A minibinder for tRNA pseudouridine synthase A

The target is tRNA pseudouridine synthase A from Xanthomonas oryzae pv. oryzae.

Target sequence: MRYALGVEYDGSEFQGWQQLGEHGGPSVQASLQAALSSVADAPVQVVCAGRTDAGVHGECQVVHFDSDAHREPRGWMLGTTARLPPSIAVRWCVPAAADFHARFSARARRYRYRLLNRQIRPALYRQTLSWERRPLDADAMHVAAQALLGENDFSAFRSVQCQALHARRNLQAIHVQRIGEVVEVQVQANAFLHHMVRNIVGSLILVGTGEQPADWIATLLAGRDRTVAGPTAPPQGLVFIGPLYPAEWHLPAEVTQ

Starting binder: MDVPSDEEKQELYRYLRALAREKGNAEWLKLFMASLDAAQTDDEDEAVVADFYRRYRELQARR

The two are predicted to dock like this:
Amino acid sequence: MRYALGVEYDGSEFQGWQQLGEHGGPSVQASLQAALSSVADAPVQVVCAGRTDAGVHGECQVVHFDSDAHREPRGWMLGTTARLPPSIAVRWCVPAAADFHARFSARARRYRYRLLNRQIRPALYRQTLSWERRPLDADAMHVAAQALLGENDFSAFRSVQCQALHARRNLQAIHVQRIGEVVEVQVQANAFLHHMVRNIVGSLILVGTGEQPADWIATLLAGRDRTVAGPTAPPQGLVFIGPLYPAEWHLPAEVTQ
Amino acid sequence: MDVPSDEEKQELYRYLRALAREKGNAEWLKLFMASLDAAQTDDEDEAVVADFYRRYRELQARR
């Protein structure tokens, strides 16, 4: 039987989602597979909706797995969570169709990036906020960000190590707002290039400080040159909110279009 | 290599699911999903989808 899980994780202690061989550093995938395998009393492999890099968090990562073990969805959720480190929790479990695929069935991915915008570095929330001491104009960042909407070539915002066949992606939504001392960027696309959100945020910061003009983001997009864009923003400010699926898959509302 | 649009990926997926529901035609869907499961990067995922879409288009062109 195939199941889908909603998974929350603090990525600070992990070298990313993806297990990279037996001798790779700690990964969220390896931890989740070990816990599921213990509940199933058999080996379990998971496939996620969107891989996250080292230090990046997940609010509702979606995975699928197959198991012949007879467990109620609540049993999978509670039993797996009890076997996970405190930094990983299963928030829900549902049965899924045999042809559901967590990664390919998704139509969108959503991210949130949070910047603590004050003179002094964070102490209390240092694992989930990125620090920016330069005053930011969030409204200017928001206006500049609108240039990114739609289907575009995002070469200016891909990592130099990205081997994607092309850099075209469909950015469906982007919003920048200030909430007290926090400047928050929310972004939704069909899919993202490696480091794409963090590279976009890195350039938006320079608009926010006034070091670059509001039309600079459009100029970067048209120029397709990563080397003249802003630096990649730190991973700890980034959270994968989750994928979105068509309603036909009968997944929870928080991951349904 | 031609990179399928979101709509073309949907067309491919619907085709593979329809084949899987018929006796003896689950091979393509199983291979597609196993190839995606084996991919370790988003770039490898994209290459798998492009390859399967190319094969799909070649079969349609023979009609």
């Amino acid at each position: 039987m195939r199941y889908a899980l909603g998974v929350e994780y603090d990525g600070s202690e992990f070298q990313g989602w993806q297990q990279l061989g037996e001798h790779g550093g700690p990964s969220v995938q390896a931890s989740l597979q070990a816990a599921l395998s213990s509940v199933a009393d058999a080996p379990v492999q998971v496939v996620c909706a969107g891989r996250t890099d080292a230090g990046v968090h997940g609010e509702c990562q979606v995975v699928h797995f197959d198991s012949d073990a007879h467990r109620e969805p609540r049993g999978w959720m509670l039993g797996t969570t009890a076997r996970l480190p405190p930094s990983i929790a299963v928030r829900w479990c549902v049965p899924a169709a045999a042809d559901f695929h967590a990664r390919f069935s998704a139509r969108a991915r959503r991210y949130r990036y949070r910047l603590l915008n004050r003179q002094i570095r964070p102490a209390l929330y240092r694992q989930t906020l990125s620090w920016e001491r330069r005053p930011l104009d969030a409204d200017a960042m928001h206006v500049a960000a609108q240039a990114l909407l739609g289907e575009n070539d995002f070469s200016a915002f891909r990592s130099v190590q990205c081997q994607a066949l092309h850099a075209r992606r469909n950015l469906q939504a982007i919003h920048v707002q200030r909430i007290g001392e926090v400047v928050e960027v929310q972004v939704q696309a069909n899919a993202f290039l490696h480091h794409m959100v963090r590279n976009i945020v890195g350039s938006l910061i320079l608009v926010g400080t006034g070091e670059q003009p509001a039309d600079w983001i459009a100029t970067l997009l048209a120029g397709r040159d990563r080397t003249v864009a802003g630096p990649t923003a730190p991973p700890q400010g980034l959270v994968f909110i989750g994928p979105l699926y068509p309603a036909e898959w009968h997944l929870p509302a928080e991951v349904t279009q | 290599m031609d990179v399928p649009s979101d709509e073309e990926k949907q067309e491919l997926y619907r085709y593979l699911r329809a084949l899987a529901r018929e006796k003896g035609n689950a091979e393509w869907l199983k291979l597609f999903m196993a190839s995606l499961d084996a991919a370790q990067t988003d770039d490898e995922d994209e290459a798998v989808v492009a390859d399967f879409y190319r094969r799909y288009r070649e079969l349609q062109a023979r009609r």

All structures and outcomes here are computed predictions, untested by experiment.

The first step, Q10E+R17I+T41S+D43E, comes out about level with the starting binder, which remains the working design. In the binder's first helix, Glu10 forms a salt bridge with target Arg107, while Ile17 gives up the bridges to target Asp99 and Glu248. Gain and loss may cancel. Binder Ser41 takes over from Gln40 in bonding to target Arg51.

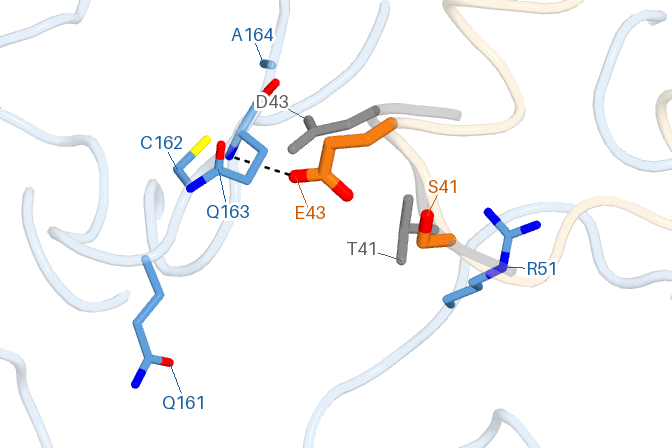
D43E and T41S near target Arg51 and Gln163, with old side chains gray, new ones orange and target residues blue. The close-ups each come from a single predicted structure, whose polar contacts are dashed; the text goes by what most predictions agree on, which may be fewer bonds.

With L29V+D43E, the modelled interaction gets weaker. The shorter Val29, in the binder's second helix, loses a light touch on target Asp99. In the third helix, Glu43 keeps a hydrogen bond to the target backbone at Gln163 but drops the one at Ala164. Either loss could contribute.

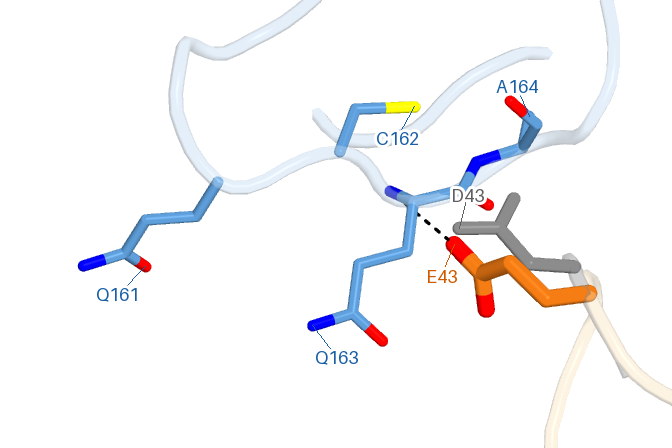
D43E beside target Gln163 and Ala164.

Y13E+Q40G falls far behind in the prediction. Binder Tyr13 had rested against target Phe104 and Trp249, and the loop backbone at Gln40 had bonded to target Arg51. Glycine may loosen that loop, but the variant cannot be placed reliably, so its contacts are unknown.

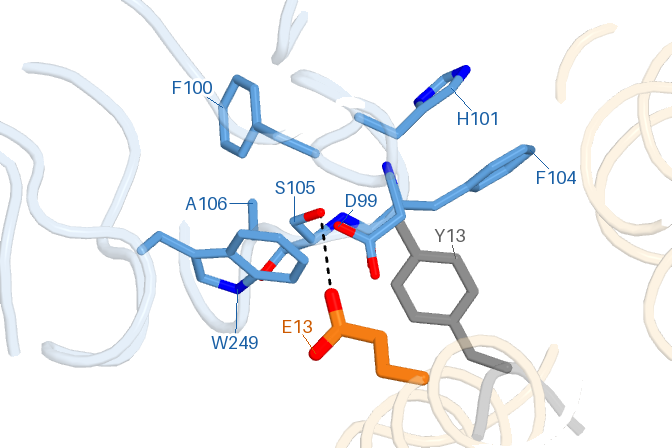
Y13E among target Asp99, Phe104, Ser105 and Trp249.

R17K+F32Y+L36V+D37E makes the modelled interaction much weaker, with no dependable arrangement. Binder Phe32 and Leu36 ordinarily lie against target Phe104, and an added hydroxyl or a shorter, branched side chain may spoil that nonpolar fit.

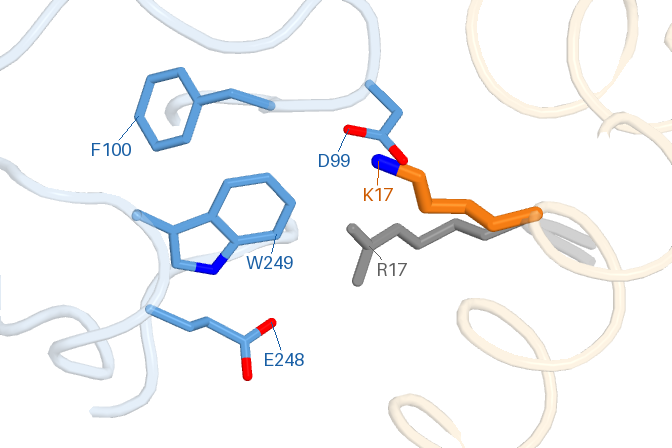
R17K, overlaid on the earlier pose, near target Asp99 and Glu248.

R17Y+M33A+D45A+E46L also comes out far behind, and its placement is uncertain. The swaps remove the binder charges that paired with target Asp99, Glu248, Arg51, Arg103 and Arg169, a plausible cost on so charged a surface.

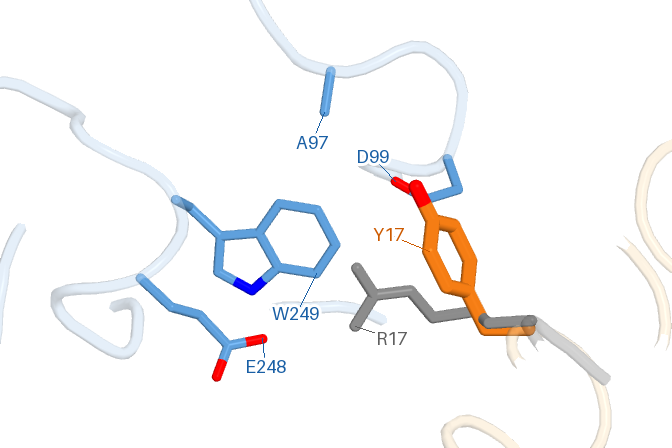
R17Y, overlaid on the earlier pose, near target Asp99 and Trp249.

Y13E+M33H comes out far ahead in the prediction and becomes the working design. Binder Glu13 gives up tyrosine's contacts with target Asp99 and Trp249, keeps those with Phe104 and Ser105, and adds a salt bridge to Arg107. Binder His33 lies against target His101, as methionine did, and also reaches Asp99. Neither swap is tested alone. Since Y13E fared poorly alongside Q40G, its partner swap evidently matters.

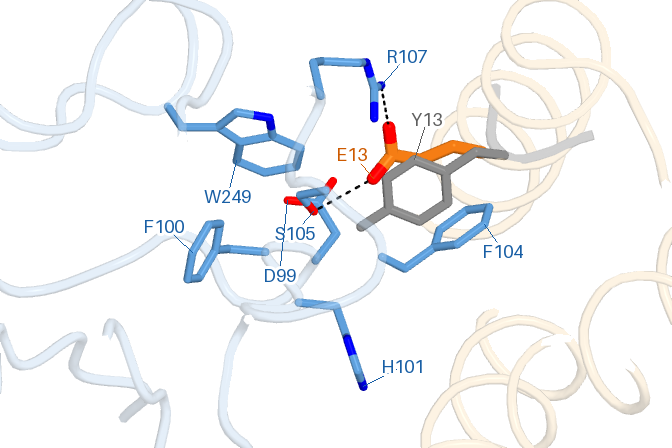
Y13E among target Phe104, Ser105 and Arg107.

Under M1N+R17N+H33Y+A39E, the modelled interaction weakens sharply and no clear pose emerges. Asparagine cannot replace the salt bridges of binder Arg17, and the other swaps alter residues touching target Leu165, His101 and Arg51, so the cause is unresolved.

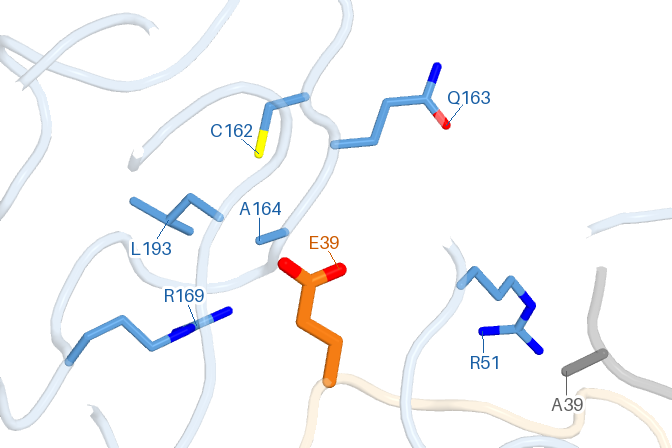
A39E, overlaid on the earlier pose, near target Arg51 and Arg169.

The next step, Q10M+E13Y, lands far behind. Binder Met10 rests on target Arg107 much as glutamine did. The restored Tyr13 regains target Asp99 and Trp249 but forfeits the Arg107 bridge and Ser105 hydrogen bond, suggesting that charge pairing is worth more here than aromatic bulk.

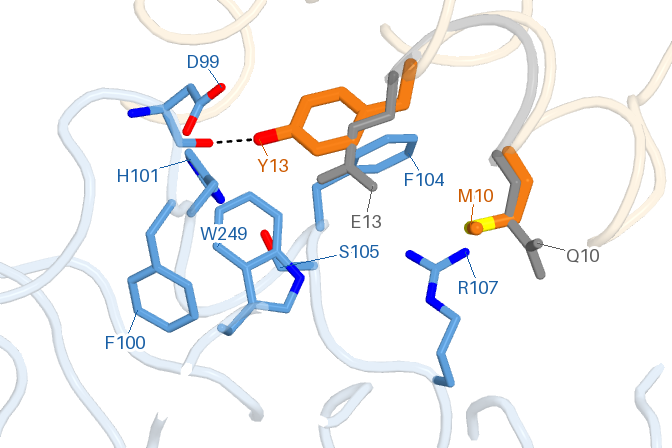
E13Y and Q10M near target Phe104, Arg107 and Trp249.

V3E+L12A+R21S+D45M gives a much weaker modelled interaction and no trustworthy pose. Binder Arg21 had paired with target Asp99, and binder Asp45 with target Arg51 and Arg103. Neutralizing both probably hurts, as may placing a charge beside target Leu165.

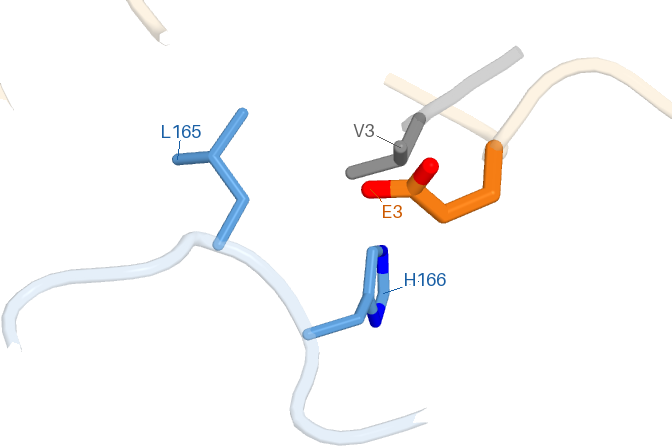
V3E, overlaid on the earlier pose, beside target Leu165 and His166.

T41E+A50F trails far behind in the prediction. The binder loop loses its backbone hydrogen bond from position 41 to target Arg51, which Glu41 only grazes despite its complementary charge. Binder Phe50 finds no lasting partner, so its bulk seems to buy nothing.

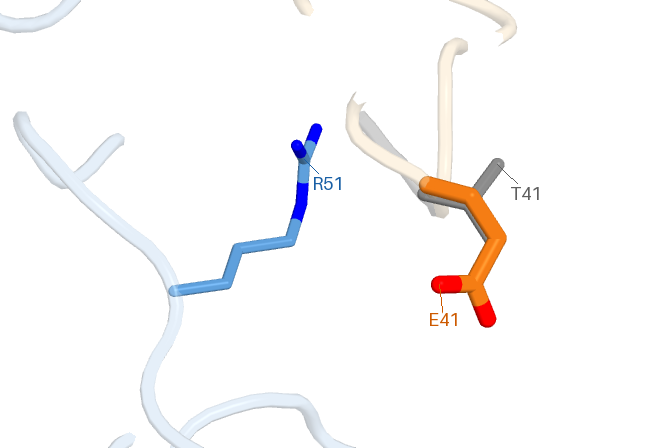
T41E beside target Arg51.

With D2L+E46N, the modelled interaction gets weaker. Binder Glu46 had paired with target Arg169 and bonded to the backbone of Leu165; the shorter, neutral asparagine does neither. Binder Leu2 merely brushes target Leu165 and His166, apparently too little to compensate.

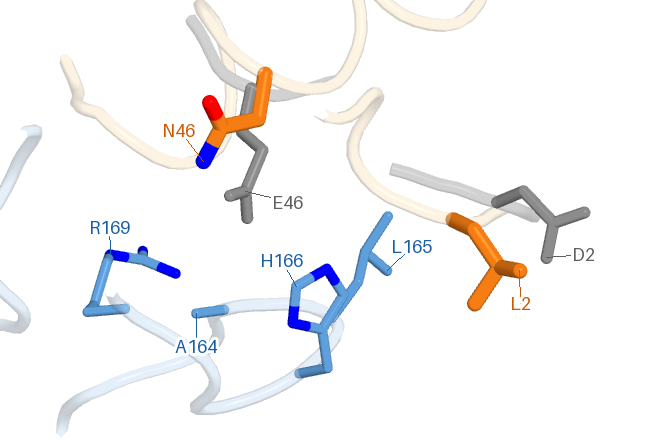
E46N and D2L near target Leu165, His166 and Arg169.

E13D+T41I+D42E+D43Y comes out far behind, without a reliable placement. Binder positions 13 and 42 keep their charge but change their reach toward target Arg107 and Arg51. Length may matter, though the swaps at 41 and 43 could equally be responsible.

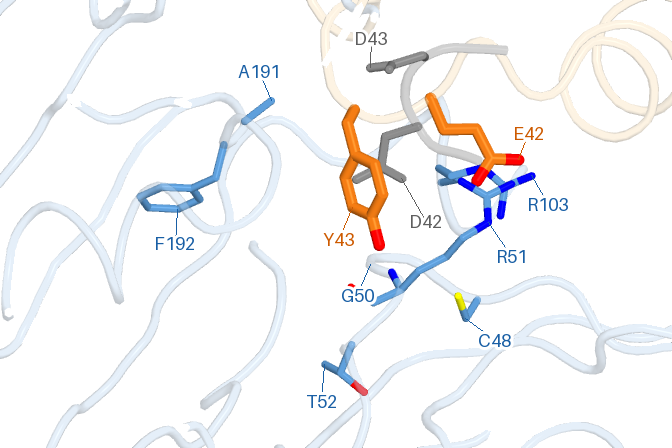
D43Y and D42E, overlaid on the earlier pose, near target Arg51, Arg103 and Phe192.

F32Y+T41W greatly weakens the modelled interaction and leaves the pose in doubt. Binder Tyr32 adds polarity where phenylalanine met target Phe104, and tryptophan may crowd the loop that holds target Arg51.

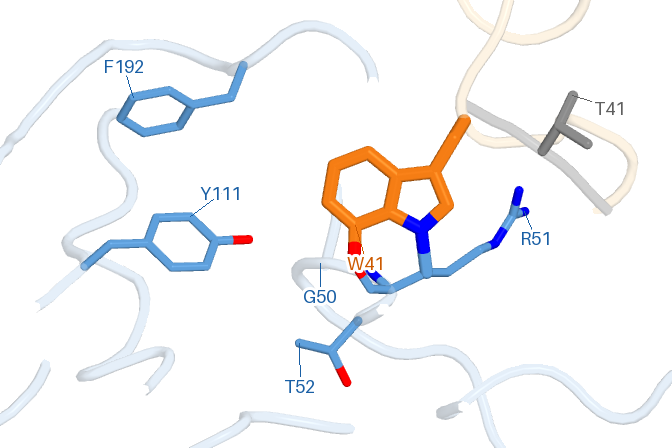
T41W near target Arg51, Tyr111 and Phe192.

Q10D+D37H+T41Q+D42E likewise falls far behind. The replaced binder residues had contacted target Arg107, Val47, His101 and Arg51. With no credible new pose, contacts cannot say which swap matters.

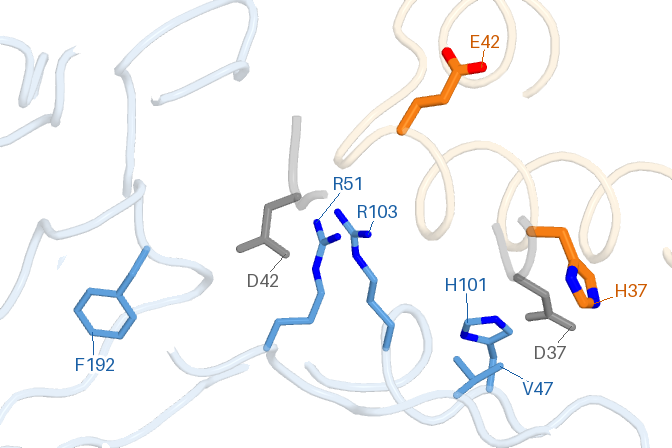
D37H and D42E near target Val47, Arg51 and His101.

L12A+E13R comes out behind in the prediction. Binder Ala12 loses a faint contact with target Phe104. Binder Arg13 still lies against that ring but lacks the Ser105 hydrogen bond and Arg107 bridge, consistent with the target preferring an acid here.

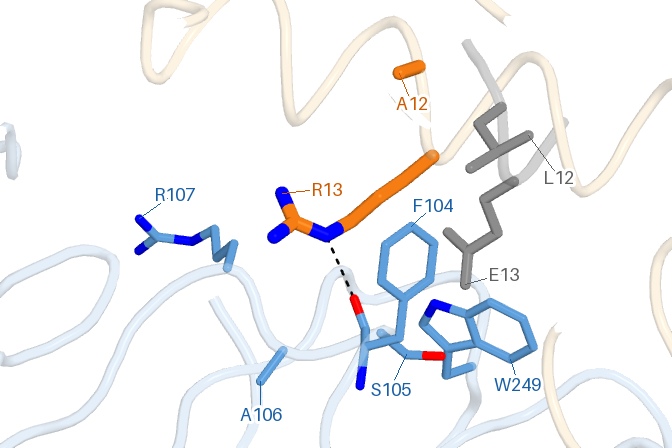
E13R and L12A near target Phe104, Ser105 and Arg107.

After E7K+E13Y+H33M+D37A, the modelled interaction is much weaker. The binder shifts, its Met33 and Ala37 make no stable contact, and its Asp6 leaves target Asn190. Losing the bridge from position 13 to target Arg107 may again contribute.

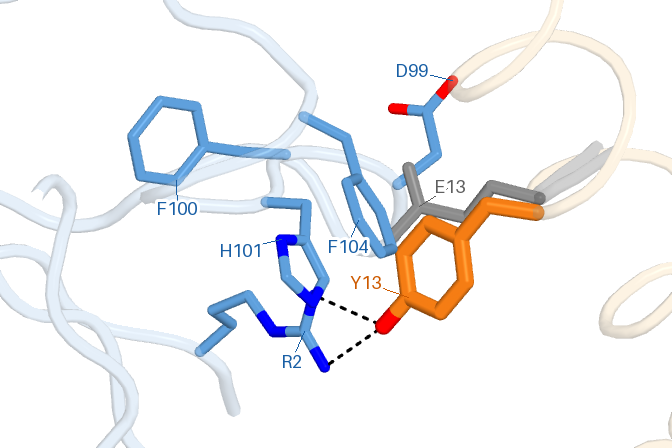
E13Y, with the old binder overlaid on the new pose, near target Arg2, Asp99, His101 and Phe104.

Q10E+R17I+D37S+D43E comes out ahead and becomes the working design. Binder Glu10 joins Glu13 in pairing with target Arg107, and binder His33 gains a hydrogen bond to target Arg2. Binder Ile17 stays against target Asp99 and Trp249 without arginine's salt bridges, while binder Ser37 and Glu43 make only glancing contact. Three of these swaps appeared in the level first step, so the gain may depend on Ser37, on keeping Thr41, or on the presence of Glu13 and His33.

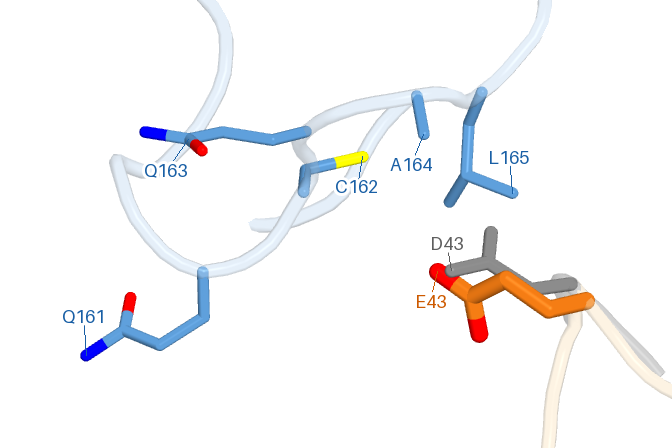
D43E near target Cys162, Gln163 and Ala164.

This design is the best overall, far ahead of the start in the prediction and with a confidently modelled interface. It carries Q10E+Y13E+R17I+M33H+D37S+D43E.

Final binder: MDVPSDEEKEELERYLIALAREKGNAEWLKLFHASLSAAQTDEEDEAVVADFYRRYRELQARR

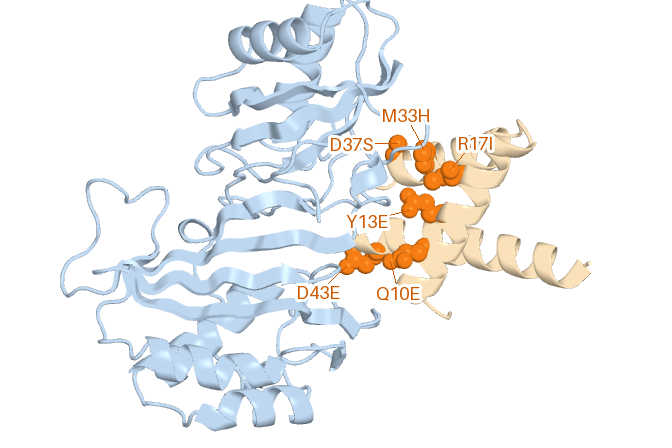
The final complex, with the target pale blue, the binder pale orange and side chains that differ from the start as orange spheres.

The predictions favor a binder that covers target Phe104 and offers acids to the surrounding arginines. Nonpolar Phe32, Leu36 and Val49 on the binder supply the cover, helped by Lys9 and Glu13. Glutamates at binder positions 10 and 13 meet target Arg107, aspartates at 42 and 45 meet Arg51, the latter also Arg103, and glutamate at 46 meets Arg169. The binder backbone from 39 to 41 also holds target Arg51, while binder Arg21 and His33 engage the target around Asp99 and His101. In the final combination, position 17 can do without its charge and position 37 can be small.

The predictions disfavor designs that replace binder Glu13, neutralize Asp45 or Glu46, add a hydroxyl to Phe32, or enlarge Thr41. Because every step combines swaps, these preferences are inferences from recurring patterns rather than isolated effects.